# Designing a nanobody against archaeal ribosomal protein L14e

The target was L14e, a protein of the large (50S) ribosomal subunit of archaea. The site spanned residues from its strands, the neighbouring loops, both ends of the chain and a helical patch.

Target sequence: MTAIETGRVCIKTRGRNAGKYCIITETIDDNYVTITGPKALNKIKTKKCNIDHLALTGKKLDIKDKATEKDVEEAIESANLTDTFKQGLKL

The binder was a 114-residue nanobody (VHH) with this starting sequence: QVQLQESGGGLVQAGGSLRLSCAASGSTSPFDLAGWYRQAPGKQREFVAISTRTGSLYAGSVKGRFTISRDNAKNTVYLQMNSLEPEDTAVYYCNVDVGSNSYWGQGTQVTVSA

A model of the two together, with the target as the first chain:
Amino acid sequence: MTAIETGRVCIKTRGRNAGKYCIITETIDDNYVTITGPKALNKIKTKKCNIDHLALTGKKLDIKDKATEKDVEEAIESANLTDTFKQGLKL
Amino acid sequence: QVQLQESGGGLVQAGGSLRLSCAASGSTSPFDLAGWYRQAPGKQREFVAISTRTGSLYAGSVKGRFTISRDNAKNTVYLQMNSLEPEDTAVYYCNVDVGSNSYWGQGTQVTVSA
Repeated sequence: MTAIETGRVCIKTRGRNAGKYCIITETIDDNYVTITGPKALNKIKTKKCNIDHLALTGKKLDIKDKATEKDVEEAIESANLTDTFKQGLKL
Repeated sequence: QVQLQESGGGLVQAGGSLRLSCAASGSTSPFDLAGWYRQAPGKQREFVAISTRTGSLYAGSVKGRFTISRDNAKNTVYLQMNSLEPEDTAVYYCNVDVGSNSYWGQGTQVTVSA
């Protein structure tokens, strides 16, 4: 099973950001996590998000809890995922 | 180790239908995320559809014509393709995530003639 945890690469499934990739930066409770796009890559700023609005992928980045958007951006670049995050899924 | 095998591709006239299947072997768990992608000659691989825990997402070019579904008992994901157009001609690949791993099939050719 793919875990809901810091570093998990996800896809937004609801709202105007549907189809965009994001990263979990913190688990809050059974229903909510903190995510970021980060903002510089795809306009998703760090925010609380309902886990039901996320599709978990098999990819996980090596980041710490409450990593800054800059730290997340560097991890995405190191994983060669920058273009993936900028482009997202073409809905 | 999970291996994926797509099937159901072929030649079909415009307006026709095909159903693609992607069967996993070696898996002991249901898919966490499953999807279909396609690649036409000379183009980059593009997103077609994904099936998530809470629903499905579709590329705009196929929405309303294609339906992704799955049968967890058979570890199989499907793509029902209706109202096919020549622009749908491509090799179709399935992609599934199980745990922290992502797996891809070999692809199945779909050719839609005018």

All structures and binding outcomes described here were computed, not measured. Residues are numbered sequentially along each chain, rather than by an antibody scheme.

At the start, the binder's CDR1 hydrogen-bonded to target Thr2 through Asp32 and touched target Thr57 through Leu33. CDR2 met target Thr13, Ile51, Asp52, Ala55 and Leu89, while CDR3 hydrogen-bonded to target Thr2 and Gly58. Framework Phe47 rested against target Leu89 and Leu91. Each mutant was made from, and compared with, the best design so far, called the parent sequence.

## 1. L33F and A59F

Binder Leu33 lay against target Thr57, and binder Ala59, in CDR2, grazed target Lys90 and Leu91. As a result of L33F and A59F, much predicted affinity was lost. The nanobody adopted a different pose, with Phe33 against target Thr13 and Arg14, and Phe59 against target Ile11. The original arrangement may have lacked room for one or both rings.

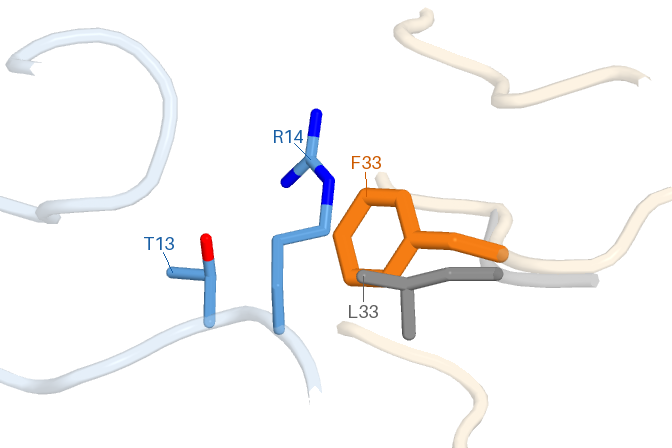
L33F near target Thr13 and Arg14, with the old binder overlaid on the new pose, the old side chain gray, the new one orange and target residues blue. Only one of the repeated predictions is pictured each time, with dashes for its possible hydrogen bonds; the text counts only contacts that most of the models share.

## 2. T54K

Binder Thr54, in CDR2, only brushed target Thr13, Arg14 and Asp52. Binding was modelled for T54K, which neither helped nor hurt appreciably. Lys54 formed a salt bridge with target Asp52, but binder Arg53 lost its hydrogen bond to the backbone of target Ile51. The gain and loss may have cancelled, and the mutation was not kept.

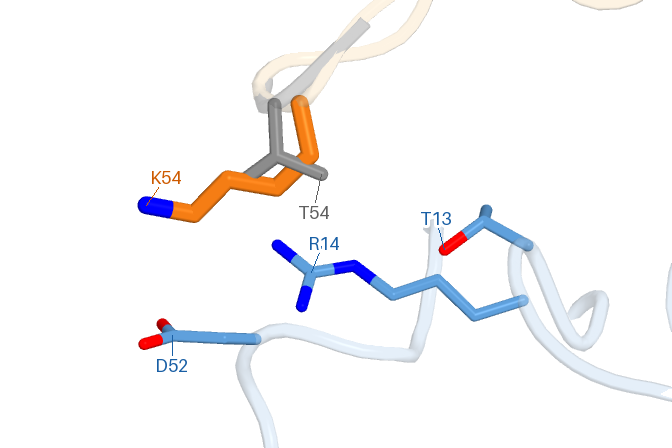
T54K with target Thr13, Arg14 and Asp52.

## 3. T52S and R53I

In CDR2, Thr52 touched target Ala55, while Arg53 bonded to the backbone of target Ile51 and paired with target Asp52. Predicted affinity for the T52S/R53I mutant went down. Ser52 stayed against Ala55 and hydrogen-bonded to the backbone of target Leu56, but Ile53 found no lasting partner. Binder Ile50 and Thr54 gained contacts with target Ile11 and Leu54, respectively. Losing the arginine's interactions may have outweighed these gains in this pose, although neither mutation was tested alone.

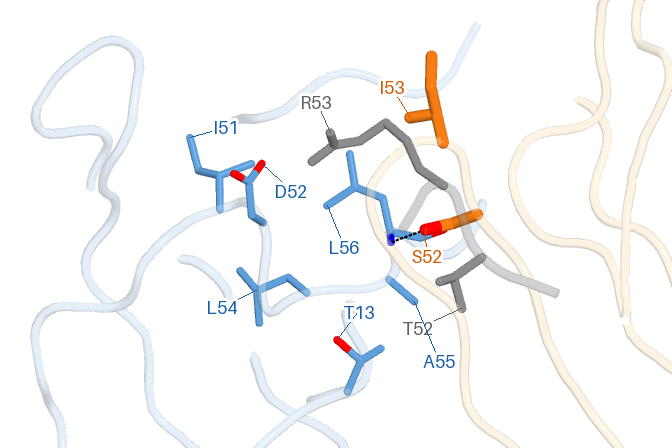
T52S and R53I with target Ile51, Asp52, Leu54, Ala55 and Leu56.

## 4. S100Y

Binder Ser100, in CDR3, made only glancing contact with target Arg8 and Gly58. In the S100Y mutant, the binder's predicted hold on the target was stronger. Tyr100 reached Ala79 in a target helix, while binder Arg53 gave up its bond to target Ile51. The aromatic ring probably covered surface that serine was too small to reach. S100Y entered the parent sequence.

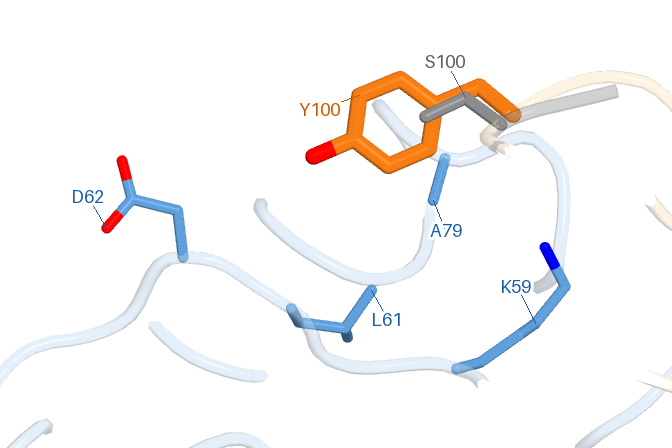
S100Y with target Lys59, Leu61, Asp62 and Ala79, the old binder overlaid on the new pose.

## 5. R53K and L57A

In the new parent sequence, Arg53 shared a backbone hydrogen bond with target Leu56 and lay along target Thr57 and Gly58. Binder Leu57, also in CDR2, nestled against target Ile11 and Leu91. The R53K/L57A mutant looked like a large step backward in the predictions. It could not be placed reliably on the target, so its contacts were unknown. Trimming leucine out of a hydrophobic contact was a plausible cause, though R53K may have contributed.

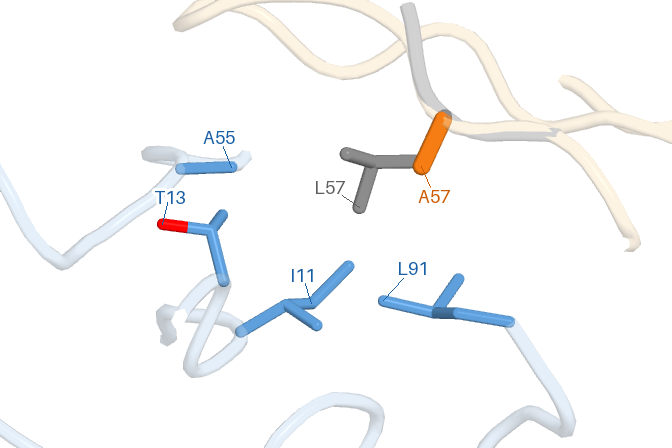
L57A overlaid on the parent's pose, with target Ile11, Thr13, Ala55 and Leu91.

## 6. L57E

This mutation changed only binder Leu57, the neighbour of target Ile11 and Leu91. As a result of L57E, predicted affinity fell sharply, and no dependable binding arrangement emerged. A carboxylate is costly to strip of water, and these nonpolar residues could offer it nothing in return. Together with the previous mutant, this suggested that position 57 needed a sizeable hydrophobic side chain.

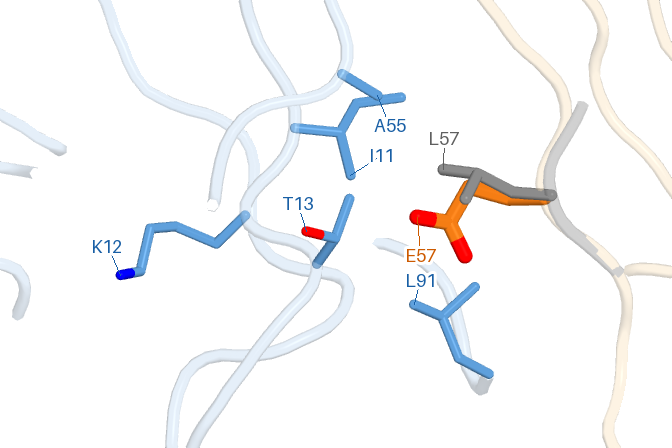
L57E overlaid on the parent's pose, with target Ile11, Lys12, Thr13, Ala55 and Leu91.

## 7. D32L, I50N and Y100I

Binder Asp32 lay against target Gly58 and Lys59, sharing a backbone hydrogen bond with the glycine. Binder Ile50 touched target Ile11 and Leu89, and Tyr100 touched target Ala79. Binding was modelled for D32L, I50N and Y100I, which together hurt it badly. The pose became uncertain, and no single mutation could be blamed. Each had a possible cost: removing a negative charge beside a lysine, putting a polar amide on a hydrophobic patch, or losing an aromatic ring.

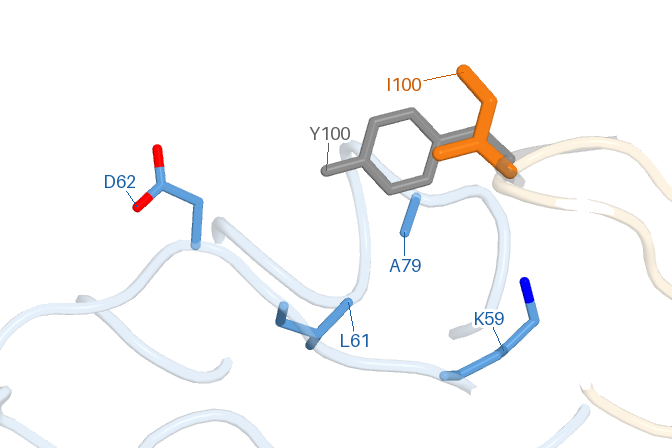
Y100I overlaid on the parent's pose, with target Lys59, Leu61, Asp62 and Ala79.

## 8. F31I and R53P

Binder Phe31, in CDR1, had no consistent contact with the target, whereas Arg53 ran along target Leu56, Thr57 and Gly58. Predicted affinity for the F31I/R53P mutant went up. Ile31 also lacked a steady partner, and Pro53 sat against target Thr2 and Thr57. Binder Asp32 gained a salt bridge with target Lys59, a side-chain hydrogen bond to the Gly58 backbone and contact with Thr57. Proline may have stiffened CDR2 in a suitable shape, or Ile31 may have helped position its neighbour. Both mutations were carried forward.

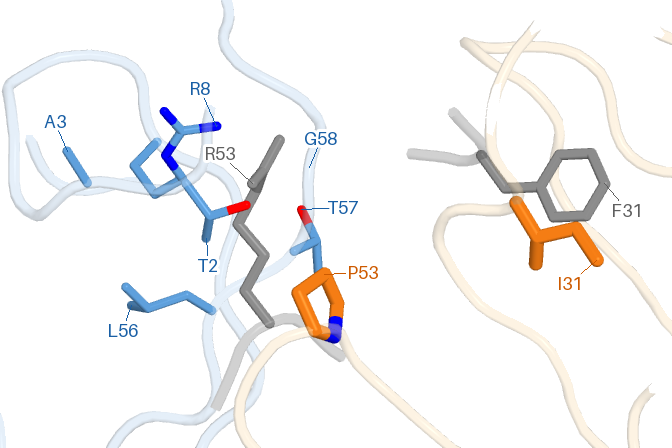
R53P and F31I with target Thr2, Leu56, Thr57 and Gly58.

## 9. T54K and Y100F

Binder Thr54 now touched target Leu56 and hydrogen-bonded to its backbone. Binder Tyr100 lay against target Lys59, Ala79 and Leu81 and bonded to the backbone of target Lys60. In the T54K/Y100F mutant, the predicted hold was far weaker. The pose shifted: Lys54 engaged target Ile51 and Asp52, Phe100 merely skimmed target Arg8 and Gly58, and binder Asp32 lost its salt bridge. T54K had been tolerated when Thr54 contributed little, but here each mutation removed a hydroxyl that bonded to the target backbone. Either loss could have unseated the binder.

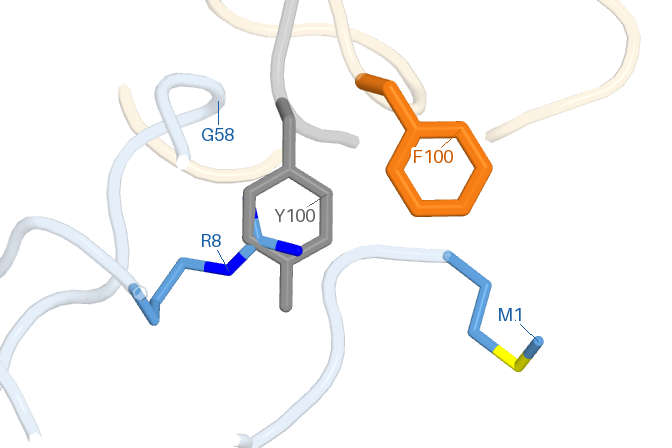
Y100F with target Met1, Arg8 and Gly58, the old binder overlaid on the new pose.

## 10. T28N, V98I and Y100W

Neither Thr28 in CDR1 nor Val98 in CDR3 steadily touched the target, while Tyr100 spanned target Lys59, Lys60, Ala79 and Leu81. The T28N/V98I/Y100W mutant looked like an improvement in predicted binding. Trp100 lacked the tyrosine's hydrogen bond but pressed against the same residues and target Leu61 as well. Binder Thr52 gained a bond to the backbone of target Leu56, and Asp32 lost contact with target Thr57.

The broader indole ring was a plausible source of the gain, since Asn28 and Ile98 made no lasting contacts, but indirect effects from them could not be excluded. All three mutations entered the parent sequence.

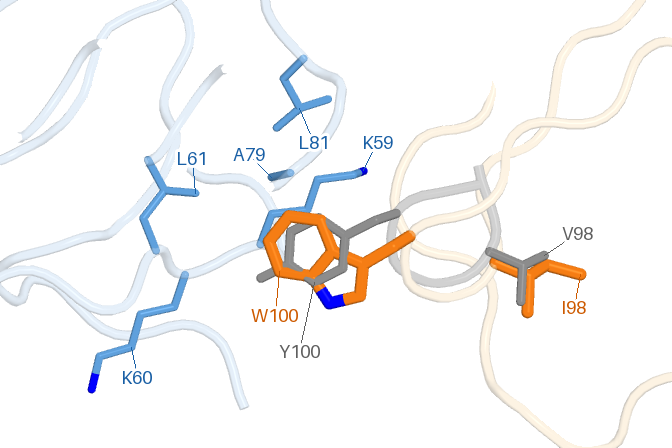
Y100W and V98I with target Lys59, Lys60, Leu61, Ala79 and Leu81.

## 11. Y58H

Binder Tyr58, in CDR2, scarcely reached target Leu91. As a result of Y58H, predicted affinity was essentially neither gained nor lost. His58 remained just as peripheral, which probably explained the tolerance. Elsewhere, binder Asp32 regained target Thr57 and Trp100 lost target Leu61. The parent sequence kept its tyrosine.

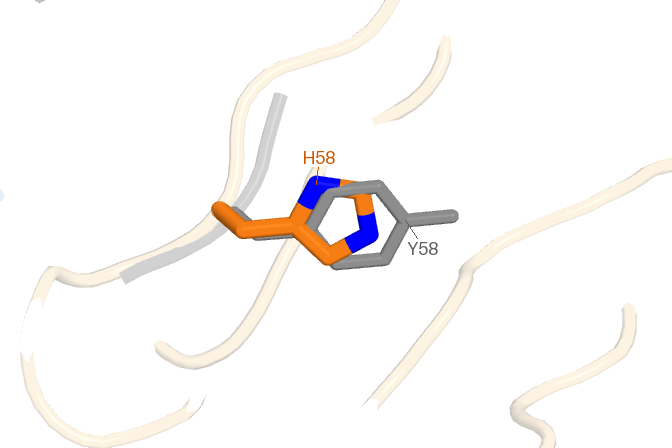
Y58H, with no target residue close enough to be drawn.

## 12. I50V and T54V

Binder Ile50 rested against target Leu89, and the Thr54 side chain bonded to the backbone of target Leu56. Binding was modelled for I50V and T54V, which together hurt it severely. Val50 hardly reached Leu89. Val54 still touched Leu56 but bonded to it through its own backbone, and binder Leu33 picked up target Tyr21. Valine resembles threonine in shape but has no hydroxyl, so the loss may have come from that missing group, the shorter side chain at position 50, or both.

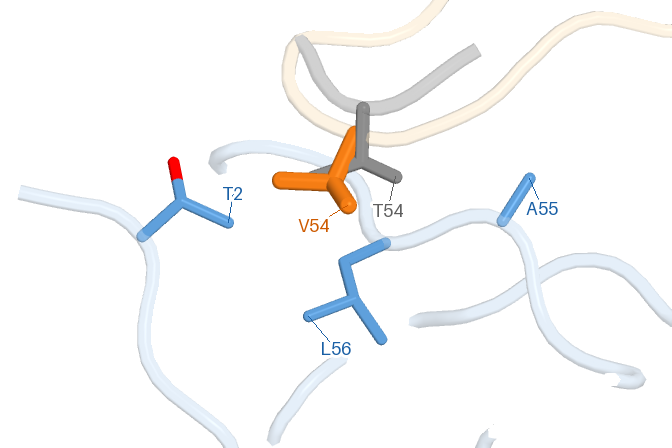
T54V with target Thr2, Ala55 and Leu56.

## 13. D32T and T54I

Binder Asp32 hydrogen-bonded to target Gly58 and paired with target Lys59, while Thr54 bonded to target Leu56. Predicted affinity for the D32T/T54I mutant went down steeply, and the complex had no well-defined arrangement. Threonine could not supply the salt bridge, nor isoleucine the side-chain hydrogen bond, so either mutation might have been responsible.

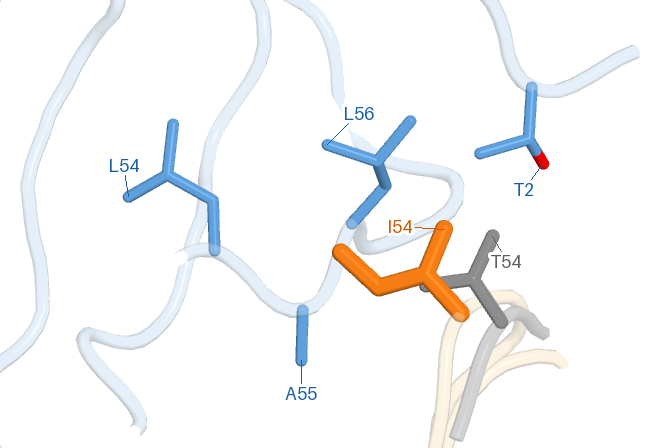
T54I from the double mutant overlaid on the parent's pose, with target Thr2, Leu54, Ala55 and Leu56.

## 14. T54F

Here binder Thr54, the partner of target Leu56, was changed alone. In the T54F mutant, the predicted hold was much weaker. Phe54 spread across target Met1, Ala3, Arg8, Leu56 and Thr57, and binder Thr52 added contacts too. However, binder Leu33 lost target Thr57, and Pro53 exchanged target Thr2 and Thr57 for Gly58. The extra packing apparently did not repay the missing hydrogen bond and the disturbed neighbours.

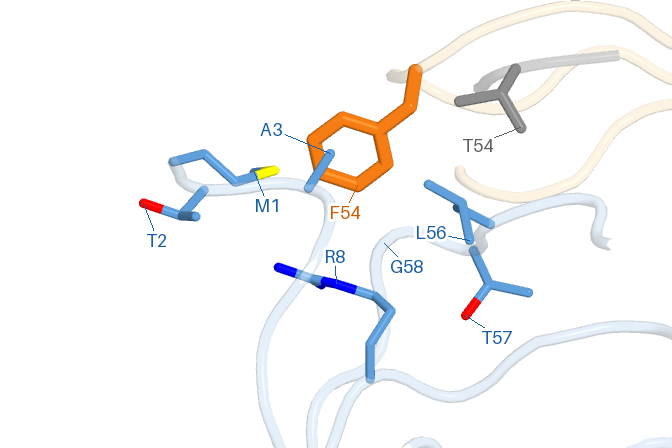
T54F with target Met1, Ala3, Arg8, Leu56 and Thr57.

## 15. T54I

This mutation replaced binder Thr54, bonded to target Leu56, while leaving Asp32 in place. The T54I mutant looked like a major step backward in predicted binding. No trustworthy pose was available to explain it, but T54I was evidently damaging even without D32T. Isoleucine retains threonine's branching, so the result again pointed to a need for the hydroxyl on a small side chain.

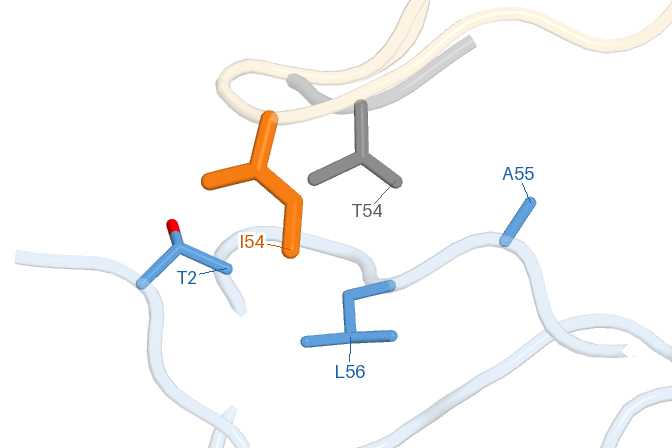
T54I with target Thr2, Ala55 and Leu56.

## 16. D32W

Binder Asp32 sat against target Gly58, bonded to its backbone and formed a salt bridge with target Lys59. As a result of D32W, a great deal of predicted affinity was lost, and the binder's position was left unresolved. The bulky, uncharged ring probably could not stand in for the carboxylate, consistent with the mutants that carried leucine or threonine here.

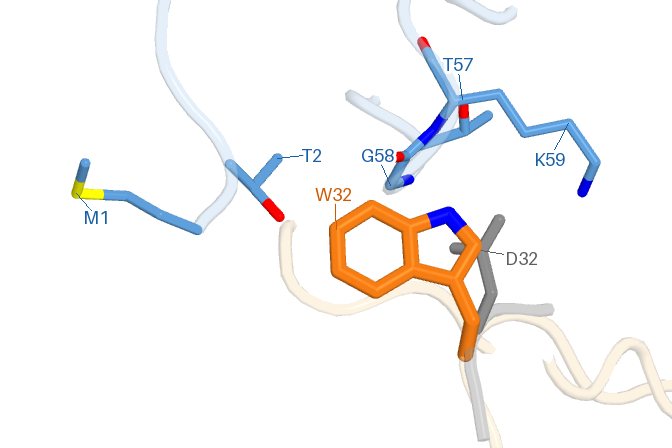
D32W overlaid on the parent's pose, with target Thr2, Thr57, Gly58 and Lys59.

## The final design

The best design was mutant 10, which carried T28N, F31I, R53P, V98I and S100W relative to the start. Its predicted binding was far better than that of the starting nanobody, and its interface was modelled with confidence.

Final sequence: QVQLQESGGGLVQAGGSLRLSCAASGSNSPIDLAGWYRQAPGKQREFVAISTPTGSLYAGSVKGRFTISRDNAKNTVYLQMNSLEPEDTAVYYCNVDIGWNSYWGQGTQVTVSA

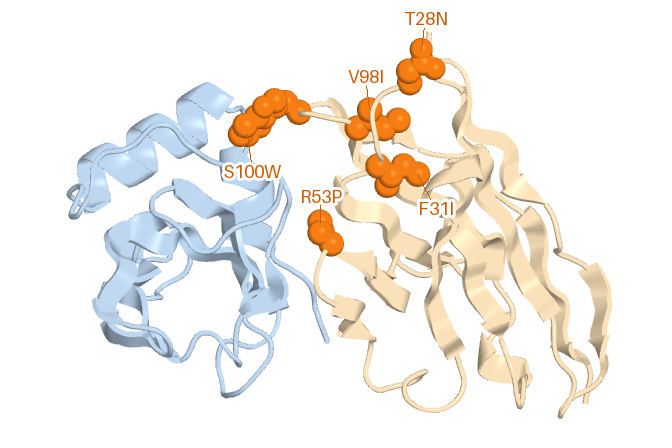
The final complex, with the target pale blue, the binder pale orange and side chains that differ from the start as orange spheres.

## What this target wanted from a binder

The predictions favored polar anchors along the target stretch from Leu56 to Lys59. Binder Thr52 and Thr54 offered hydroxyls to the Leu56 backbone, binder Asp32 and Asp97 paired with Lys59, and Asp32 also bonded to the Gly58 backbone. Binder Leu33 and Pro53 added nonpolar contact with target Thr57.

They also favored hydrophobic cover around these anchors. Binder Phe47, Ile50 and Leu57 covered the patch formed by target Ile11, Thr13, Leu89 and Leu91. A large aromatic residue at binder position 100, tryptophan in the best design, reached from target Lys59 and Leu61 to Ala79 and Leu81.

The predictions argued against replacing binder Asp32, exchanging Thr54 for a hydrophobic residue once it had engaged target Leu56, or putting a negative charge at binder position 57. Shortening Ile50 or Leu57 and adding rings at positions 33 and 59 also looked unfavorable, though these were tested only in combination. Added bulk or a new salt bridge brought no predicted benefit in mutants that gave up the hydrogen bond from Thr54 to the target backbone.